# Designing a minibinder for an archaeal heme NO-binding domain protein

The target is a heme NO-binding domain-containing protein from a Euryarchaeota archaeon.

Target sequence: MESVRRDSVDEGFTLNSLANRQFMQYTEWDRLEAKIGFMTVRHRFFRAMLAKLSDEEIAAIGREQGPSEAREYILLRWTTVTLDHFISFVENYARFATQFQLEHHETGEHVLILVHPLGEKWSIYLEAFMTAALDSLFGIRPRVQRTDESLALTFAGPVS

Starting binder: MGYMELASKLTDAELREGYAGFKATHDALAAGPPSEEDLQIIREIRLIMAIIEYILNERRAAR

In silico complex, binder last:
């Protein structure tokens, strides 16, 4: 009956800014997805496919894919290959590709902890992928802890 | 303060006790059909448990 105009410019601007930021991030992921060629598969099917490969076969795929996939993504998104860009690449795969959850901590060394529900074969893939990429791109050899559902990498960052 | 920084300040005994508590909560939530909120809690608990395992393993290796 009576309409009362609610002036919430600050709240409206803040909410509009948040919605626009989420939309822009989603749009940027969709653009890269189309160029790189991601697809959605069920976890159960993916685990069944992984189970058909030996540990050695999976590690070999990871070692080959790690450097090339990381370099391709980083160059497409940021033009230059730096360790900070590599960490952002891992964060984006966790956030948008949902391959794993990520914890990143740095107080002297970098610690990356990747957690996933896809079993030991996927942990083997991730270890081979990450260690090959870090070595190829930066000459970094991390300490590695692997479990069936997680991978932890510890390594020194570059000097300033 | 993140989970890594908080957990790093705890003793091995405190970490093992926390791990057991988180695992019990995880198993309870995973036993029934989890809601969307329960799935987020499960994912977060799995991350916390992985962090605890990392810290305990690093301490063991340093001895």
């Amino acid at each position: 009956m009576e309409s009362v105009r609610r002036d919430s410019v600050d709240e409206g601007f803040t909410l509009n800014s948040l919605a626009n930021r989420q939309f822009m991030q989603y749009t940027e992921w969709d653009r890269l997805e189309a160029k790189i060629g991601f697809m959605t598969v069920r976890h159960r099917f993916f685990r069944a496919m992984l189970a058909k490969l030996s540990d050695e076969e999976i590690a070999a795929i990871g070692r080959e894919q790690g450097p090339s996939e990381a370099r391709e993504y980083i160059l497409l998104r940021w033009t230059t290959v730096t360790l900070d860009h590599f960490i952002s690449f891992v964060e984006n795969y966790a956030r948008f590709a949902t391959q794993f959850q990520l914890e990143h901590h740095e107080t002297g060394e970098h610690v990356l902890i990747l957690v996933h529900p896809l079993g030991e074969k996927w942990s083997i893939y991730l270890e081979a992928f990450m260690t090959a990429a870090l070595d190829s791109l930066f000459g970094i050899r991390p300490r590695v802890q692997r479990t069936d559902e997680s991978l932890a990498l510890t390594f020194a960052g570059p000097v300033s | 303060m993140g989970y890594m920084e908080l957990a790093s300040k705890l003793t091995d005994a405190e970490l093992r006790e926390g791990y057991a508590g988180f695992k019990a909560t995880h198993d309870a939530l995973a036993a029934g059909p989890p809601s969307e909120e329960d799935l987020q809690i499960i994912r977060e608990i799995r991350l916390i448990m992985a962090i605890i395992e990392y810290i305990l393993n690093e301490r063991r290796a340093a001895r």

However plausible they seem, all structures and binding effects here are computed, not measured.

## Variant 1

The starting binder is the first baseline, the design to beat. Its M4 packs against target H105, V111 and I113, while its E58 forms a salt bridge with target R143 and a hydrogen bond with Q145. What do the substitutions M4S and E58Q do?

Result: Predicted binding is much weaker, with no reliable pose. Serine is probably too small to cover methionine's patch, though E58Q may contribute.

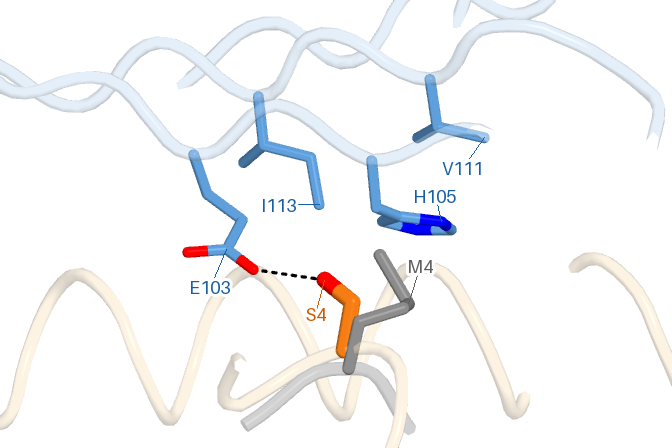
M4S beside target E103, H105, V111 and I113, with old side chains gray, new ones orange and target residues blue. Each close-up shows one of several predicted models, with close polar atoms joined by dashes; the text follows the consensus of the predictions, so the two can differ.

## Variant 2

Binder R43 packs on target Q101 and makes a backbone hydrogen bond with it. Binder Y54 covers target V111, I113, Q145 and A152 and hydrogen-bonds to T154. How do R43N and Y54H fare alongside M4N and E58T?

Result: Computed binding drops sharply, and the pose is uncertain. Polar replacements at 4 and 54 plausibly suit the hydrophobic patch poorly.

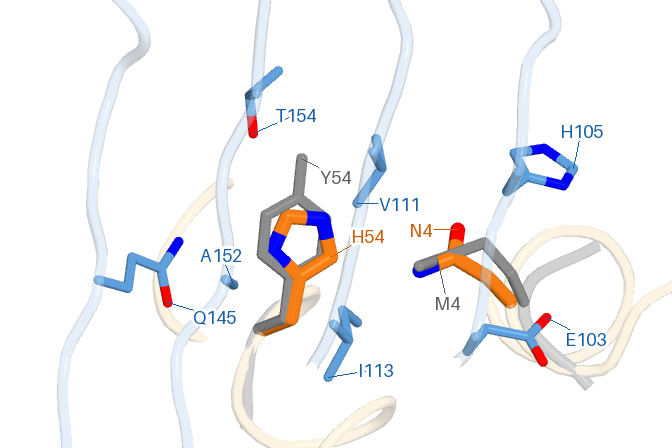
Y54H and M4N, overlaid on the earlier pose, near target H105, V111 and I113.

## Variant 3

What happens when Y54F removes the hydroxyl near target T154, and E58T removes the charge facing target R143?

Result: The pair is predicted to be harmless, and the baseline stays. Binder F54 keeps the packing and T58 still hydrogen-bonds to target Q145. The lost T154 bond and R143 salt bridge therefore seem dispensable.

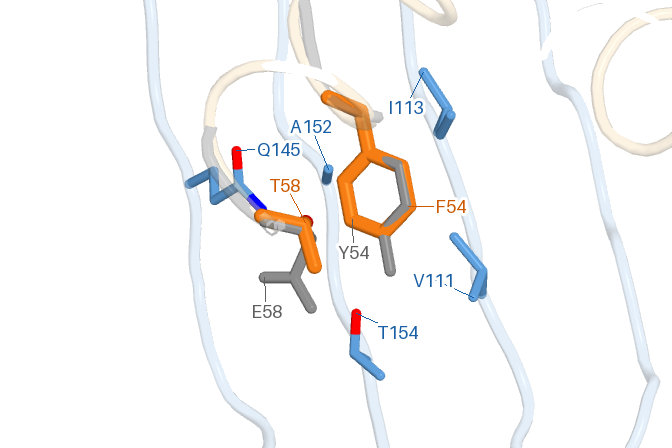
Y54F and E58T near target I113, Q145 and T154, with the old binder overlaid on the new pose.

## Variant 4

Binder M1, ahead of the first helix, has no steady contact; I51, in the third helix, packs on target E103 and I113. What follows from M1S and I51V?

Result: Predicted binding is stronger, and both substitutions enter the baseline. V51 keeps the same partners, S1 grazes target E103, and binder Y3 and M4 gain backbone hydrogen bonds to E103. Smaller side chains may let the N-terminus settle against that strand.

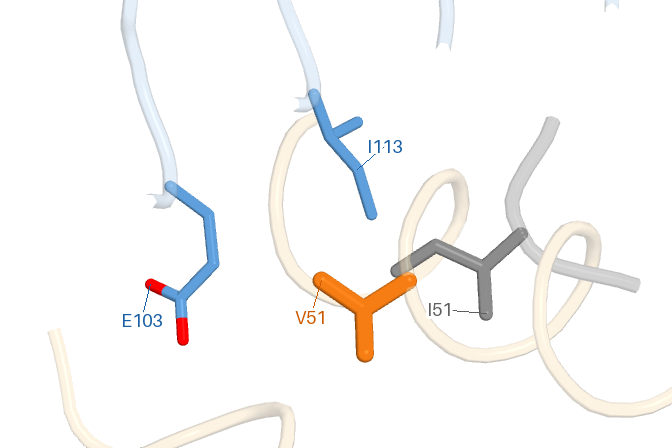
I51V beside target E103 and I113.

## Variant 5

Binder A50 lightly touches target I113, V115 and S150. What is the effect of A50L with E58D, which shortens the acid facing target R143?

Result: The variant is predicted to bind far more weakly and has no dependable pose. Since position 58 tolerated threonine, crowding by leucine is the likelier cause.

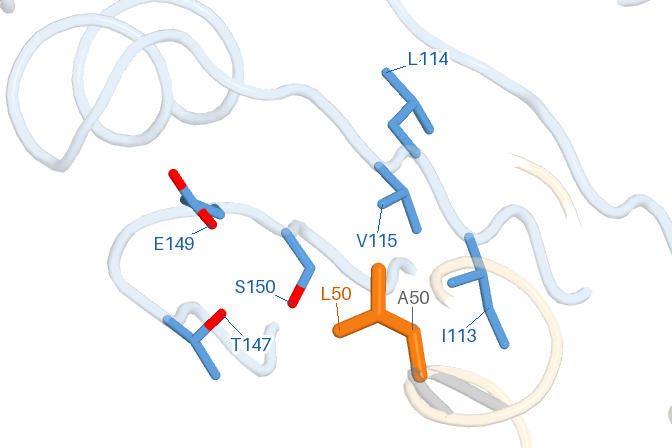
A50L, overlaid on the earlier pose, near target I113, V115 and S150.

## Variant 6

Binder E36 has no steady contact, R46 grazes target V115 and P117, and L47 packs on target E103 and V115. How do E36L, R46A and L47N perform?

Result: The modelled interface deteriorates badly. N47 hydrogen-bonds to target Q101 but leaves V115, and binder Y3 and M4 lose their bonds to E103. One new polar contact apparently cannot repay those losses.

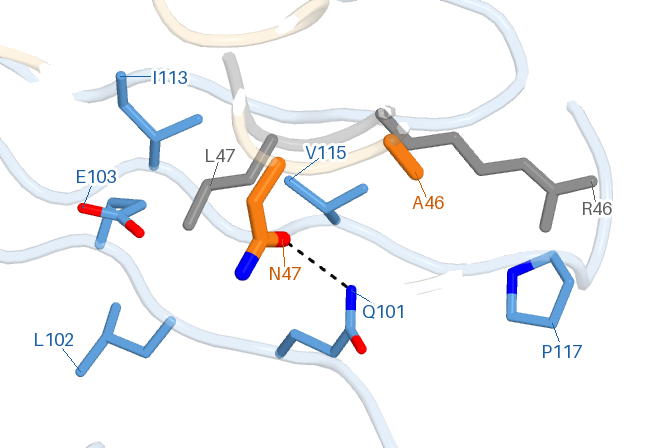
L47N and R46A near target Q101, E103 and V115.

## Variant 7

Binder E5 brushes target H105. What comes of E5L, combined with E36K away from the interface and R46Y near target V115?

Result: Computed binding goes down steeply. L5 packs on target H105, Y46 only grazes V115, and K36 finds no partner. These contacts do not explain the decline.

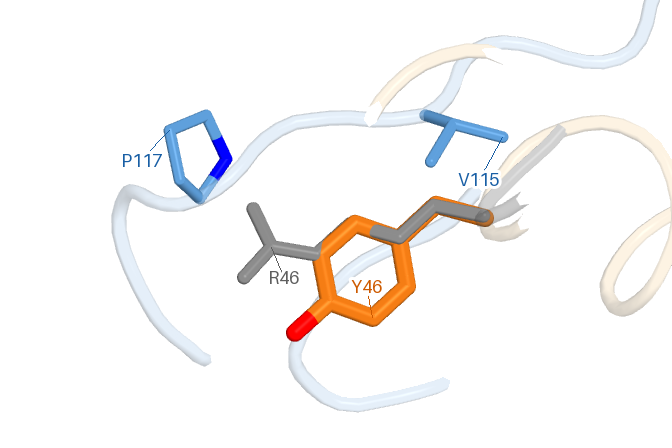
R46Y beside target V115 and P117.

## Variant 8

Binder R46 sits lightly against the target, whereas Y54 covers it broadly. What do R46K and Y54V do together?

Result: The pair is predicted to be very harmful. K46 gains a salt bridge to target E149, but V54 reaches only I113, and binder R43 loses its bond to Q101. Reduced packing probably outweighs the new charge pair.

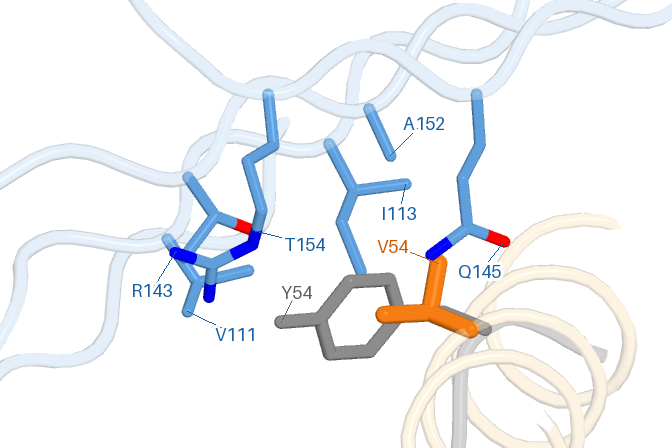
Y54V near target V111, I113, Q145 and A152.

## Variant 9

Binder L6 and I41 make no steady target contact. How does R46K, near target V115 and P117, fare with L6K and I41R?

Result: This variant is predicted to bind more tightly and becomes the baseline. K46 again pairs with target E149, while K6 and R41 stay off the target. The salt bridge is a plausible cause, although it is not tested alone.

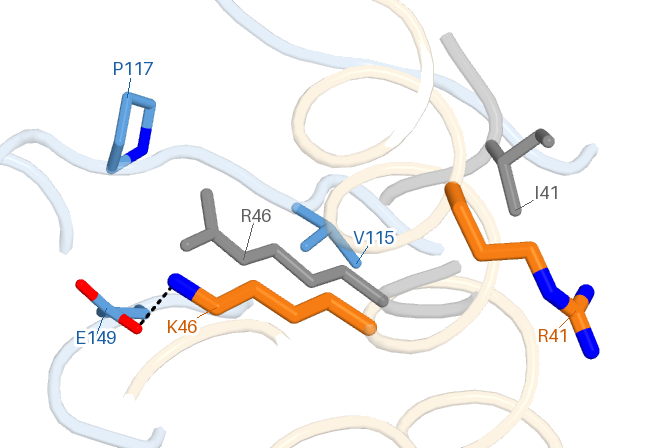
R46K and I41R, with target V115, P117 and E149.

## Variant 10

What if R43K changes the binder's contact with target Q101, while Y54R replaces the ring over target V111 and I113?

Result: Predicted binding is far weaker, and no convincing pose emerges. A charge on the hydrophobic patch is probably costly, and lysine may not reproduce arginine's fit.

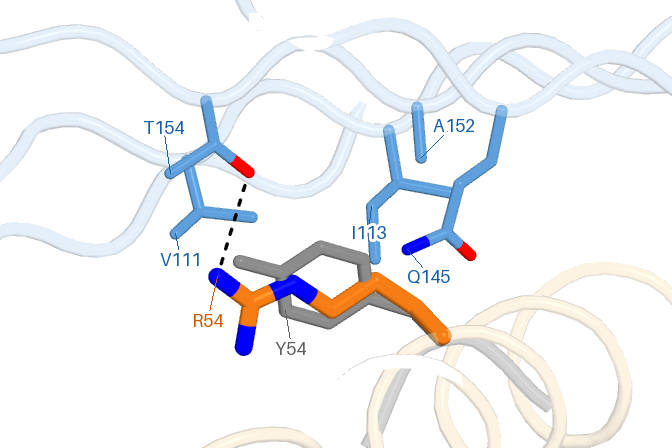
Y54R near target V111, I113 and A152.

## Variant 11

Binder M4 and Y54 share target V111 and I113, E44 brushes Q101, and G18 has no steady contact. What do M4K, G18A, E44R and Y54V produce?

Result: The modelled interface deteriorates markedly. K4 loses target I113, V54 touches only I113, and binder E58 loses its bond to Q145. A18 and R44 find no partners. Thinning the packing from both sides likely hurts.

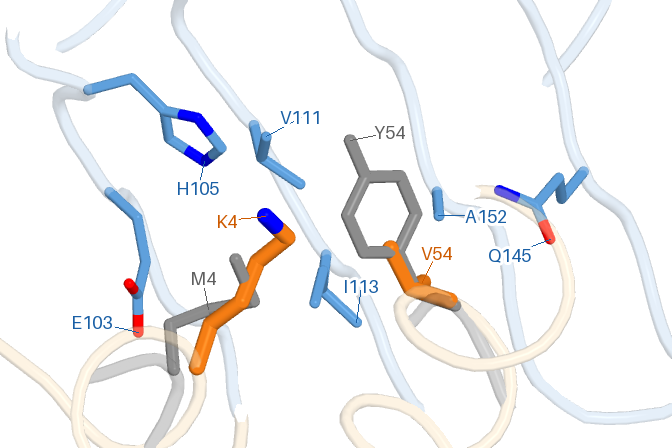
M4K and Y54V near target H105, V111 and I113, with the old binder overlaid on the new pose.

## Variant 12

Binder L47 now packs on target L102, E103 and V115. How does L47W fare with M4V, R43V and E58R, which alter contacts to target H105, Q101 and R143, respectively?

Result: Computed binding falls a long way, leaving no trustworthy pose. Tryptophan may be too bulky and R58 may repel target R143, but the causes cannot be separated.

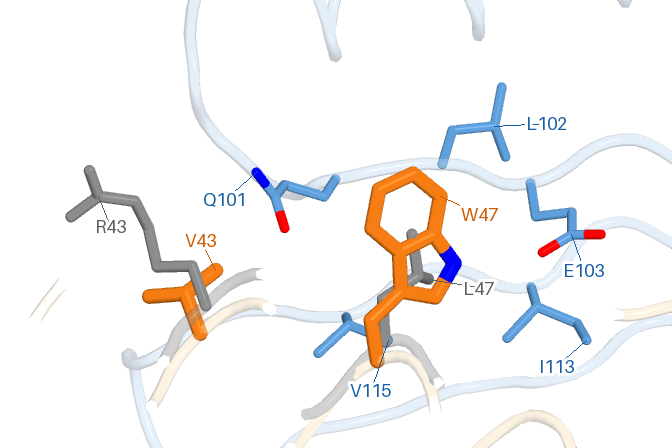
L47W and R43V near target Q101, L102, E103 and V115.

## Variant 13

Binder N57 packs on and hydrogen-bonds to target Q145; T25, in the second helix, has no steady contact. What do T25A and N57R change?

Result: Predicted binding is about the same, so the baseline stands. R57 keeps the packing without the hydrogen bond, suggesting that bond matters little.

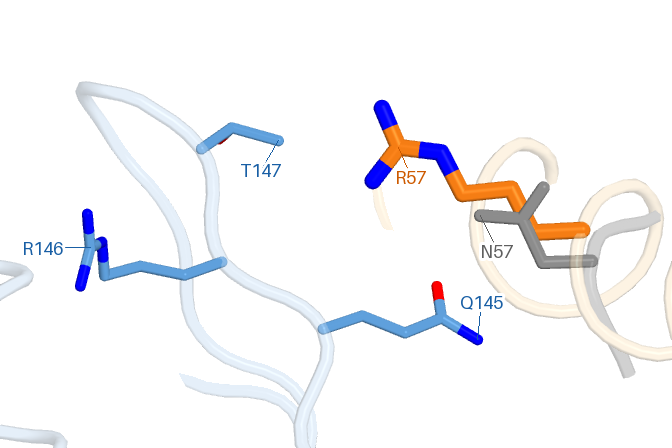
N57R beside target Q145, R146 and T147.

## Variant 14

Binder Y3 packs on target E103 and makes a backbone hydrogen bond with it, L47 also packs there, and E44 grazes Q101. What about Y3W, E44F and L47E?

Result: The set is predicted to be strongly harmful, with no settled pose. One likely problem is that E47 puts a negative charge beside target E103 and hydrophobic V115.

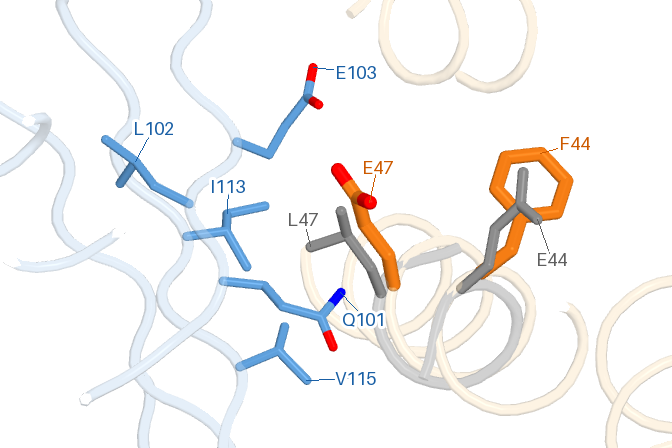
L47E and E44F near target Q101, E103 and V115.

## Variant 15

Binder E44 brushes target Q101, E53 brushes Q145 and T147, and Y54 and E58 both contact Q145. How do E44S, E53N, Y54L and E58Y fare?

Result: The variant is predicted to bind much more weakly, and its placement is unreliable. Leucine may fit worse than the flat ring, but no single substitution can be blamed.

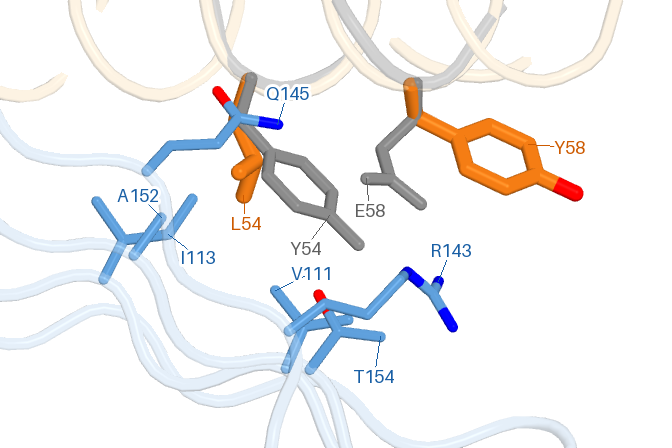
Y54L and E58Y, overlaid on the earlier pose, near target I113, R143 and Q145.

## Variant 16

Binder M4 and Y54 both cover target V111 and I113, while Q40 and R60 lack steady contacts. What follows from M4Y, Q40E, Y54V and R60A?

Result: The modelled interface improves, and all four join the baseline. Y4 keeps all of methionine's contacts. V54 packs on target I113, Q145 and A152 and makes a backbone hydrogen bond with Q145. E40 and A60 stay off the target.

Y54V accompanied large losses in variants 8 and 11, so context matters. A ring at 4 may fill space vacated at 54, letting valine settle closer.

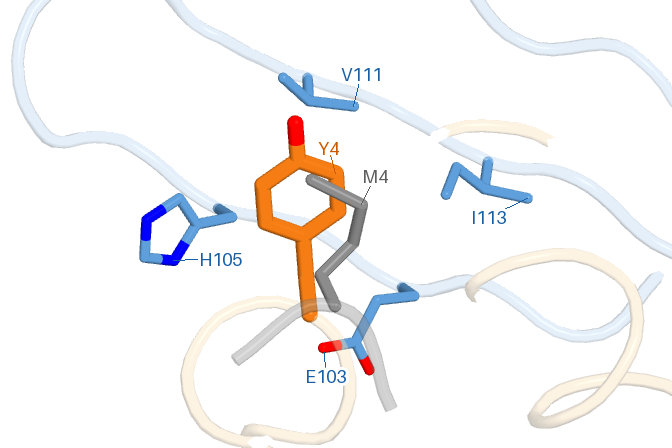
M4Y beside target E103, H105, V111 and I113.

## Variant 17

Binder E5 now packs on target H105, A50 grazes I113, V115 and S150, and V54 rests on I113, Q145 and A152. What do E5N, A50M and V54R do?

Result: Computed binding goes down heavily, without a credible pose. As in variants 5 and 10, bulk at 50 and charge at 54 are plausible culprits.

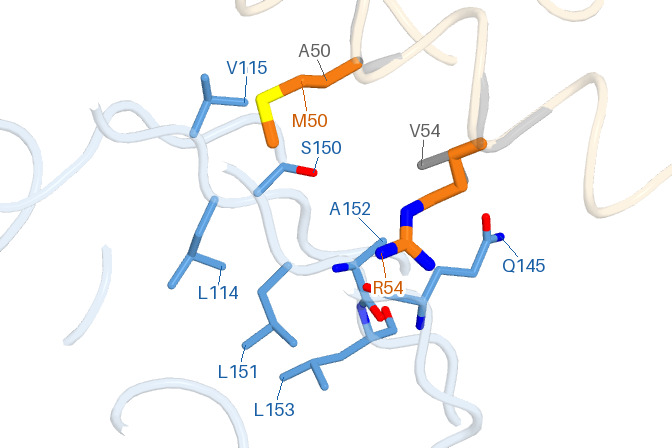
V54R and A50M, overlaid on the earlier pose, near target V115, Q145 and A152.

## Variant 18

Binder R43 holds target Q101, V51 packs on E103 and I113, and N57 bonds to Q145. How do R43Q, V51M and N57Q perform?

Result: Predicted binding is much weaker, and the pose is unresolved. Position 57 tolerated arginine, so suspicion falls on losing R43 or crowding position 51.

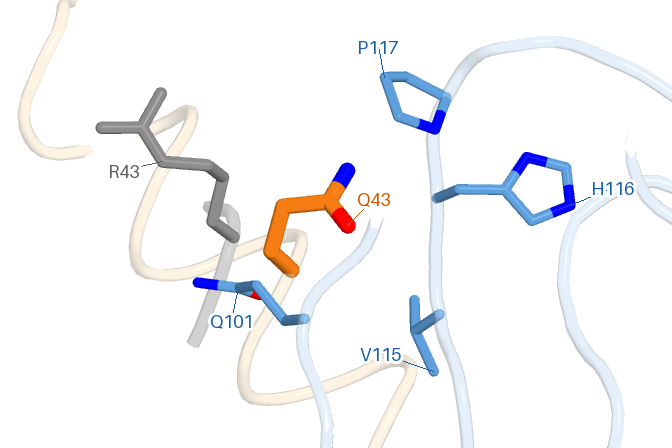
R43Q near target Q101, V115 and P117.

## Variant 19

Binder S1 now hydrogen-bonds to target E103, Y4 spans E103, H105, V111 and I113, and A60 has no steady contact. What happens with S1M, Y4L and A60R?

Result: The modelled interface deteriorates greatly. L4 packs only on target E103 and V111. Binder positions 1, 2 and 4 lose their bonds to E103, and R43 leaves Q101. The N-terminal changes probably loosen the whole fit.

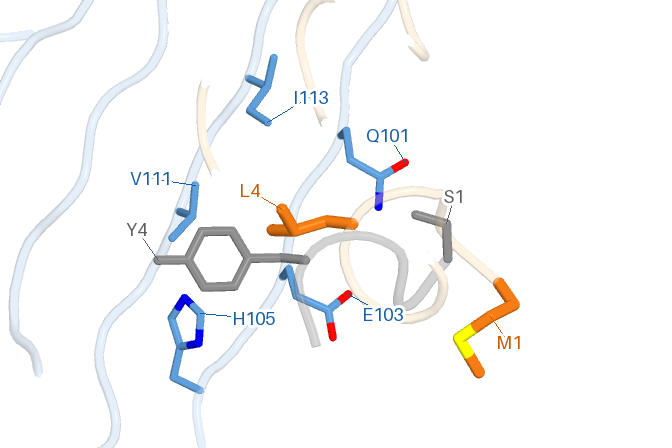
Y4L and S1M near target E103, H105, V111 and I113.

## What this target wants from a binder

The best design is variant 16, carrying M1S, M4Y, L6K, Q40E, I41R, R46K, I51V, Y54V and R60A. It has a confidently modelled interface and is predicted to bind far more tightly than the start.

Final binder: SGYYEKASKLTDAELREGYAGFKATHDALAAGPPSEEDLERIREIKLIMAVIEVILNERAAAR

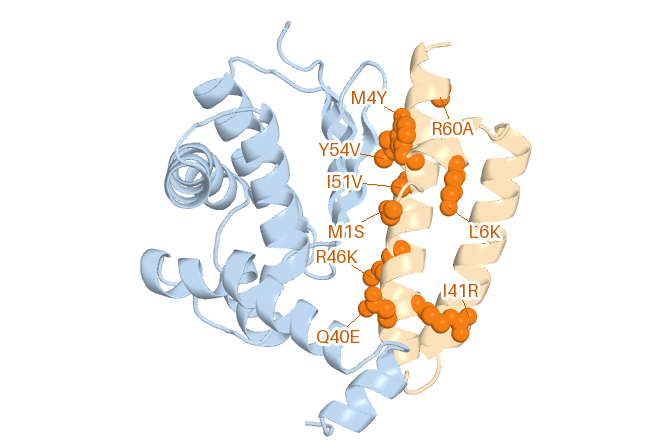
The final complex, with the target pale blue, the binder pale orange and side chains changed from the start as orange spheres.

The site consists mostly of strands. The predictions favor a binder whose first four residues hydrogen-bond to target E103, beginning with a small serine. Position 4 needs a large, mostly nonpolar side chain over target H105, V111 and I113. An aromatic ring at either 4 or 54 appears in every design that holds up, and valine at 54 is favored only alongside Y4.

Along the binder's third helix, the predictions favor R43 against target Q101, K46 paired with target E149, and compact nonpolar residues at L47, A50 and V51. Binder positions 57 and 58 allow some change.

They argue against small or polar residues at 4, polar or charged residues at 47, arginine at 54, added bulk at 50 or 51, and replacing R43. Because the substitutions come in groups, these preferences remain inferences.